# Designing a minibinder for glycine cleavage system H protein

The target is the glycine cleavage system H protein of Uruburuella suis.

Target sequence: MSASELYIGEDTDRQFVVVDLSKAATWELFERIRDGMAAIVPEYIPQFEGEYAGGVMSISGLQAEAFVQVSQIIMQACSAAVLQPFNADLKTALEADLRFKNAAV

Starting binder sequence: RKITVDEFIEKEAEALLKYAKYNKPSPEEADEILKGFEKILKKYYDSEKEKEKFEEFKEKFEEILSQ

Predicted structure:
């Protein structure tokens, strides 16, 4: 019922990356990501909300362009006090994702 | 931490089935859930495995919706 992770996607070694969070941090990220999706990929919001209601917060379904934009939202959200303990893990995980590296080329 | 794609897919399916069980999605929302899950499977699996996993999920999903 309540998520406490962010499921990101495959890294360059084809391993699926997950970042552990607190429940408070997960809720903060959920709100910020969902709000950002309205301008980036609003058609994804129902899926994102349904997954979250079932206990999974995931951005694994995003196409590369949307992933990069949502990653920027996540990194900017890291200025929030509740997210500060997770900043390094989030940044590392996002930068390891295939979509991040492929989009940068 | 790292997990396998199979583990992620199992977790994702479990979440969507749980959502359906407790929230009783409308027919339109249910269709969007099926389409979204199918897109995820196509991203990670070849055509044969995608079809296998999708049919497993759809059977369970529709059973929950009929309750």
């Amino acid at each position: 019922m309540s998520a406490s992770e962010l499921y990101i996607g495959e890294d360059t070694d084809r391993q699926f990356v997950v970042v552990d969070l607190s429940k408070a941090a997960t809720w903060e990220l959920f709100e910020r990501i969902r709000d950002g999706m309205a301008a980036i990929v609003p058609e994804y919001i129902p899926q994102f909300e349904g997954e979250y209601a079932g206990g999974v917060m995931s951005i694994s379904g995003l196409q590369a362009e949307a992933f990069v934009q949502v990653s920027q939202i996540i990194m900017q959200a890291c200025s929030a006090a509740v997210l500060q303990p997770f900043n390094a893990d989030l940044k590392t995980a996002l930068e390891a994702d295939l979509r991040f590296k492929n989009a940068a080329v | 931490r790292k997990i396998t794609v199979d583990e992620f897919i199992e977790k994702e399916a479990e979440a969507l089935l749980k959502y359906a069980k407790y929230n009783k999605p409308s027919p339109e929302e249910a269709d969007e859930i099926l389409k979204g899950f199918e897109k995820i499977l196509k991203k990670y699996y070849d055509s044969e495995k995608e079809k296998e996993k999708f049919e497993e999920f759809k059977e369970k999903f529709e059973e929950i919706l009929s309750q």

Every structure here, and every rise, fall or tie in binding, is computed rather than measured.

## The binder's strand and first helix

Would F to H at binder position 8 hurt the binder's grip? No, predicted binding holds steady. Histidine keeps phenylalanine's packing against target Y7, F16 and S60 and adds a hydrogen bond to S60. Binder E12 gains a hydrogen bond to target S58 while binder K43 loses one to the S60 backbone, so the changes may cancel.

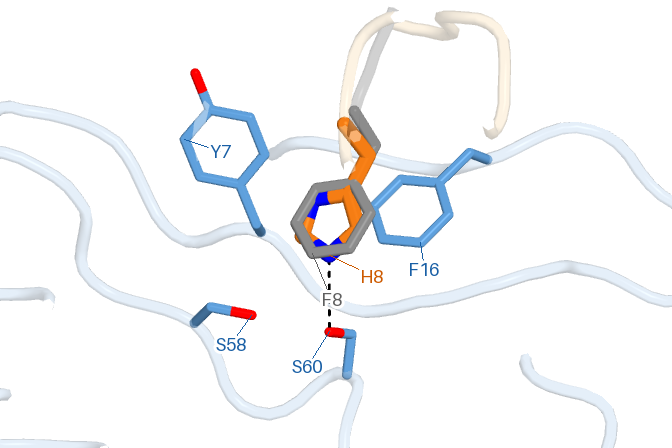
F to H at position 8 beside target Y7, F16, S58 and S60, with the old side chain gray, the new one orange and the target's residues blue. Here and below, any dashes link polar atoms that lie close in one sampled model; the text follows the consensus of the predictions, so the two can differ.

Is the mutant with Y to H at position 19, I to K at position 40 and Y to Q at position 44 a gain, a loss or neutral? A predicted loss. Binder K40 forms a salt bridge with target E51, but H19 loses target A53, and Q44 gives up target F16 and only grazes E10. Lost aromatic packing may outweigh the new charge pair, though no substitution is isolated.

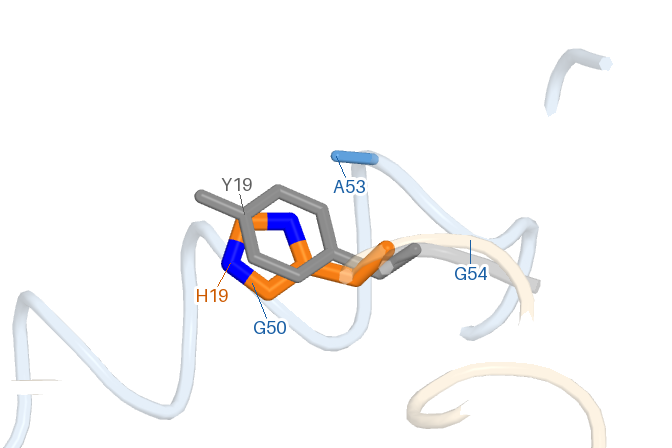
Y to H at position 19 near target G50, A53 and G54.

Would R to M at position 1, F to L at position 8 and L to N at position 16 make the binder better? Probably not; it looks far worse, and the complex cannot be modelled reliably. Methionine cannot reproduce R1's salt bridges with target E5 and D20, and asparagine is more polar than the leucine lying against target E51, but the cause remains uncertain.

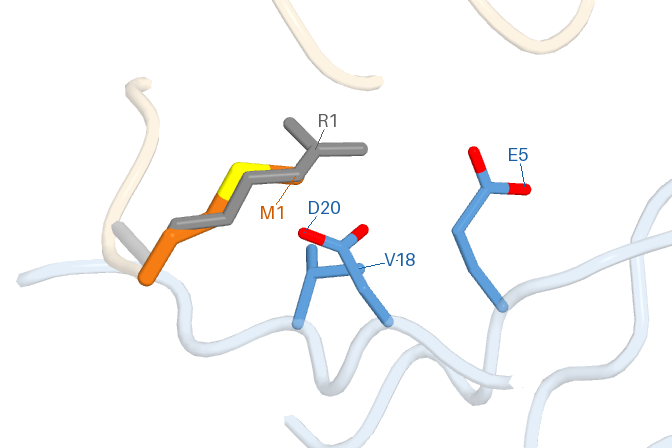
R to M at position 1 near target E5, V18 and D20.

Would K to R at position 2 weaken binding? No, it is expected to stay level. Both positive side chains on this strand pair with target D11 and rest against Q15. Arginine also reaches target V17, to no evident benefit.

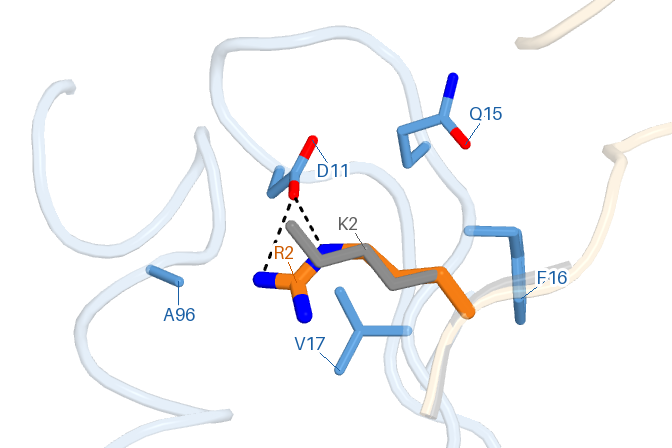
K to R at position 2 near target D11, Q15, F16 and V17.

Does E to I at position 12 count as a gain, a loss or neutral? Neutral, by prediction. Isoleucine removes a negative charge near target E51, keeps the packing there and adds target V56. The contacts do not explain why this fails to help.

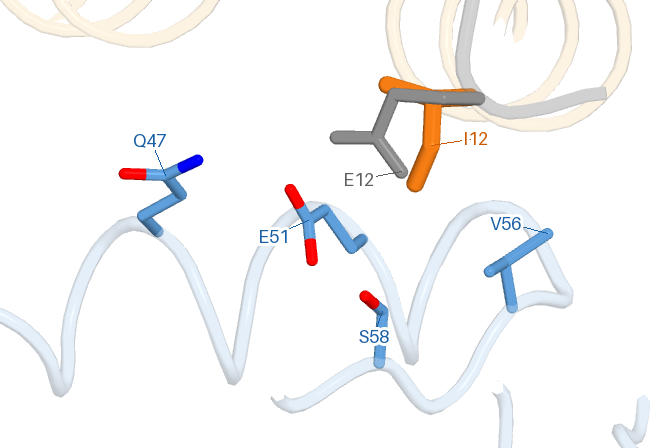
E to I at position 12 near target Q47, E51, V56 and S58.

Would F to A at position 8 improve the binder? Probably, yes, and this mutant becomes the parent sequence. Alanine still touches target Y7 and F16 but leaves S58 and S60, and binder E12 now hydrogen-bonds to both serines. Removing the ring may make room for E12, which bonded only to S58 with histidine here.

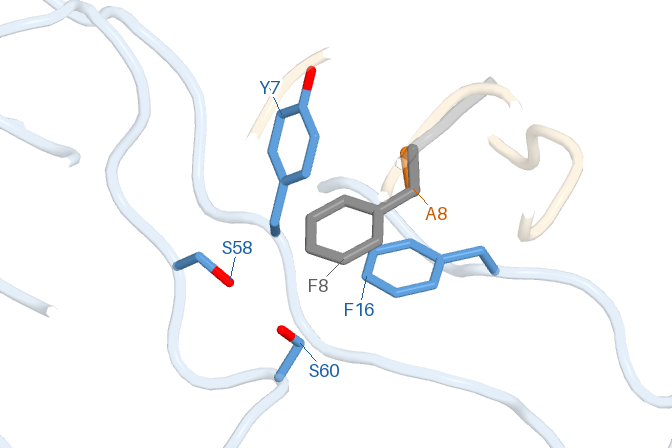
F to A at position 8 beside target Y7, F16, S58 and S60.

## The second and third helices

Would P to S at position 27 loosen the binder's hold? No, predicted binding stays about the same. Neither residue makes lasting contact with the target from this spot in the second helix.

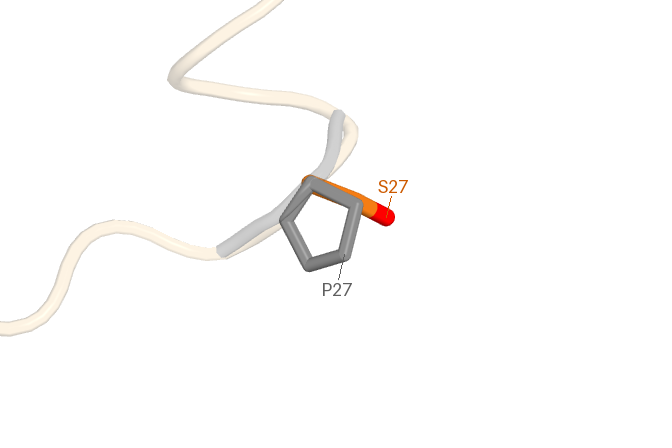
P to S at position 27, with no target residue close enough to draw.

Is E to A at position 50 a gain, a loss or neutral? It is computed to be neutral. This third-helix position has no stable target contact before or after, so the lost charge probably matters little.

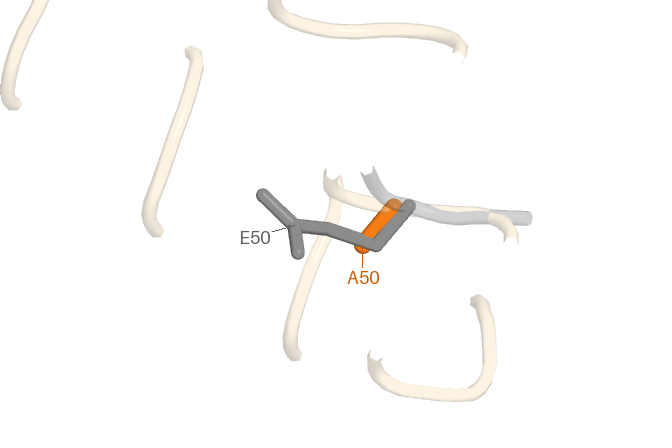
E to A at position 50, with no target residue close enough to draw.

## Around target F16 and Q47

Would K to R at position 2, I to M at position 9 and G to S at position 36 make a better binder? Probably, yes, and all three enter the parent sequence. Binder R2 pairs with target D13 as well as D11, and M9 reaches target F16, where isoleucine had no steady contact. Binder S36 hydrogen-bonds to target Q47, which glycine only brushed. Arginine alone was neutral earlier, hinting that the other substitutions matter, but their shares are unknown.

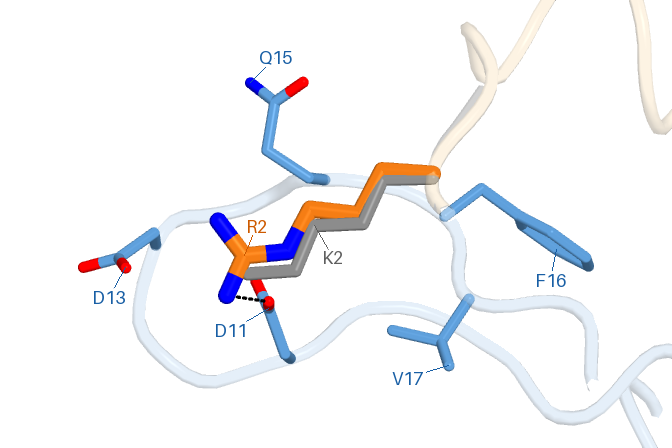
K to R at position 2 near target D11, D13, Q15, F16 and V17.

Would I to N at position 40 hurt the binder's grip? No, it is predicted to improve it, and the substitution joins the parent sequence. Isoleucine packed against target Y44, Q47 and G61. Asparagine keeps G61 and hydrogen-bonds to target Q47 and S60, while binder F37 settles against Q47. An amide, able to donate and accept hydrogen bonds, seems to suit this polar patch.

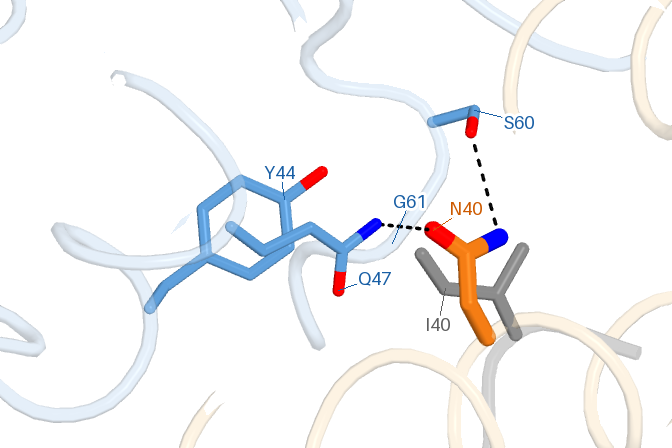
I to N at position 40 among target Y44, Q47, S60 and G61.

Is F to Q at position 37 a gain, a loss or neutral? A predicted loss. Glutamine hydrogen-bonds to target Q47 but lacks the ring's packing against it. Binder S36 and N40 both lose their bonds to Q47, and N40 also loses S60. The ring may hold Q47 in place for those partners.

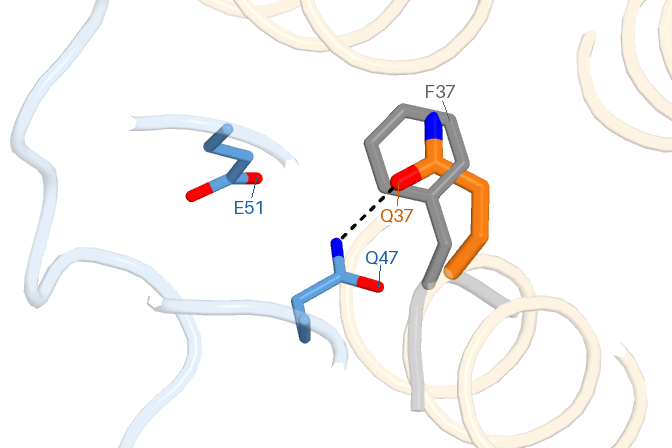
F to Q at position 37 near target Q47 and E51.

Would Y to L at position 44 make the binder better? Probably not; it looks worse. The binder's tyrosine packs against target E10, F16 and S60 and hydrogen-bonds to the S60 backbone, whereas leucine keeps only E10. It probably lacks the reach and hydroxyl needed to span the site.

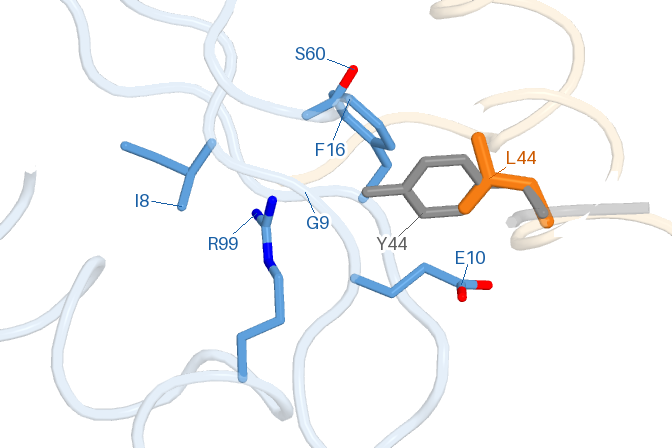
Y to L at position 44 near target E10, F16, S60 and R99.

## Across the strand and helix contacts

Would V to P at position 5 weaken binding? No, it should hold steady in the model. Proline packs against target E10 as valine does, and it is often tolerated near the start of a helix.

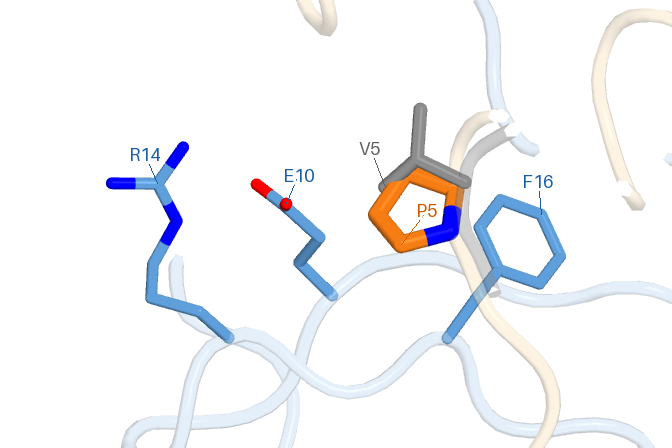
V to P at position 5 near target E10, R14 and F16.

Does F to D at position 37 count as a gain, a loss or neutral? A large predicted loss. Aspartate scarcely reaches target Q47, and binder S36 and N40 again lose their bonds to it. Its shorter reach and its negative charge near target E51 may explain why it fares worse than glutamine.

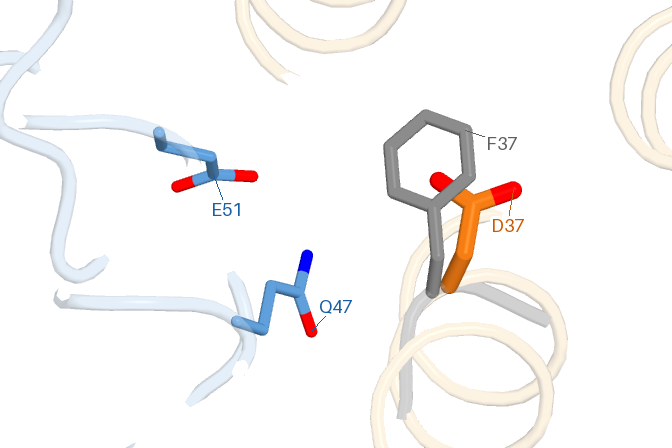
F to D at position 37 near target Q47 and E51.

Would A to L at position 15, F to N at position 37 and Y to N at position 44 improve the binder? Probably not; it looks far worse. Leucine keeps alanine's contacts with target E51, G54 and V56, but N37 only skims target Q47 and N44 only skims target E10. Losing both rings is a plausible cause, given the single mutants, while leucine's own effect is unknown.

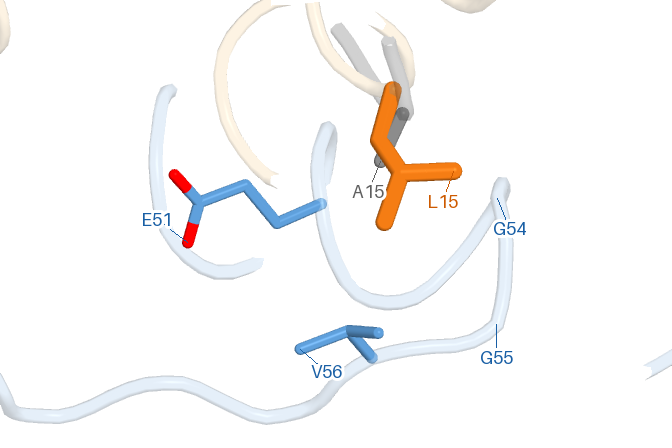
A to L at position 15 near target E51, G54, G55 and V56.

Would R to Q at position 2 hurt the binder's grip? No, predicted binding is about unchanged. Glutamine replaces the salt bridge to target D11 with a hydrogen bond and still rests on Q15, so charge appears optional here.

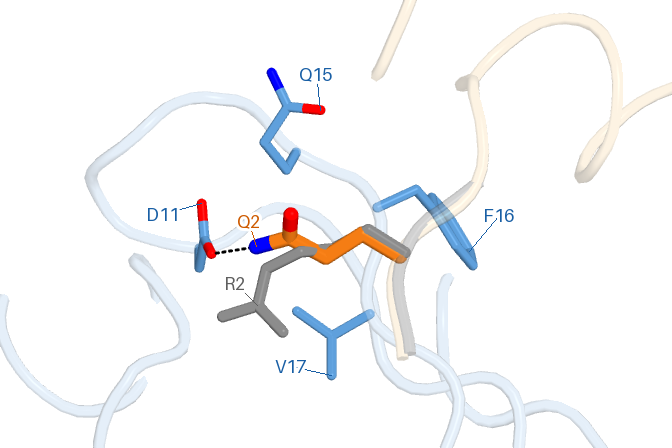
R to Q at position 2 near target D11, Q15, F16 and V17.

## The whole interface

The best design carries K to R at position 2, F to A at position 8, I to M at position 9, G to S at position 36 and I to N at position 40. It is predicted to bind far better than the starting design, with a confidently modelled interface.

Final binder sequence: RRITVDEAMEKEAEALLKYAKYNKPSPEEADEILKSFEKNLKKYYDSEKEKEKFEEFKEKFEEILSQ

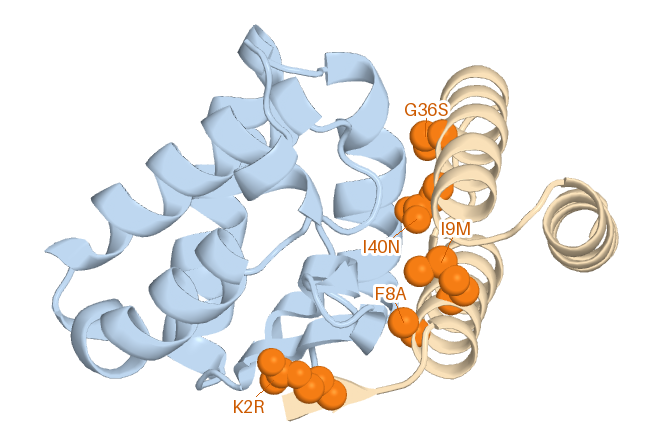
The final complex, with the target pale blue, the binder pale orange and the side chains that differ from the start as orange spheres.

The predictions favor aromatic rings at binder positions 37 and 44: phenylalanine against target Q47, and tyrosine spanning target E10, F16 and S60. They favor a small residue at position 8, apparently letting binder E12 reach target S58 and S60, and asparagine at position 40 to link target Q47 and S60. Binder S36 on target Q47 and M9 on target F16 fit too, though neither was tested alone.

The modelled interface also rests on binder R1 and I3 pairing with the target's strand at V18 and F16, with R1 bridging to target E5 and D20, and on binder A15, L16 and Y19 covering the target around G50 to V56. Positions 2, 5, 27 and 50 tolerate the substitutions tried. The predictions argue against replacing the rings at 37 and 44 with polar or smaller side chains, especially aspartate at 37.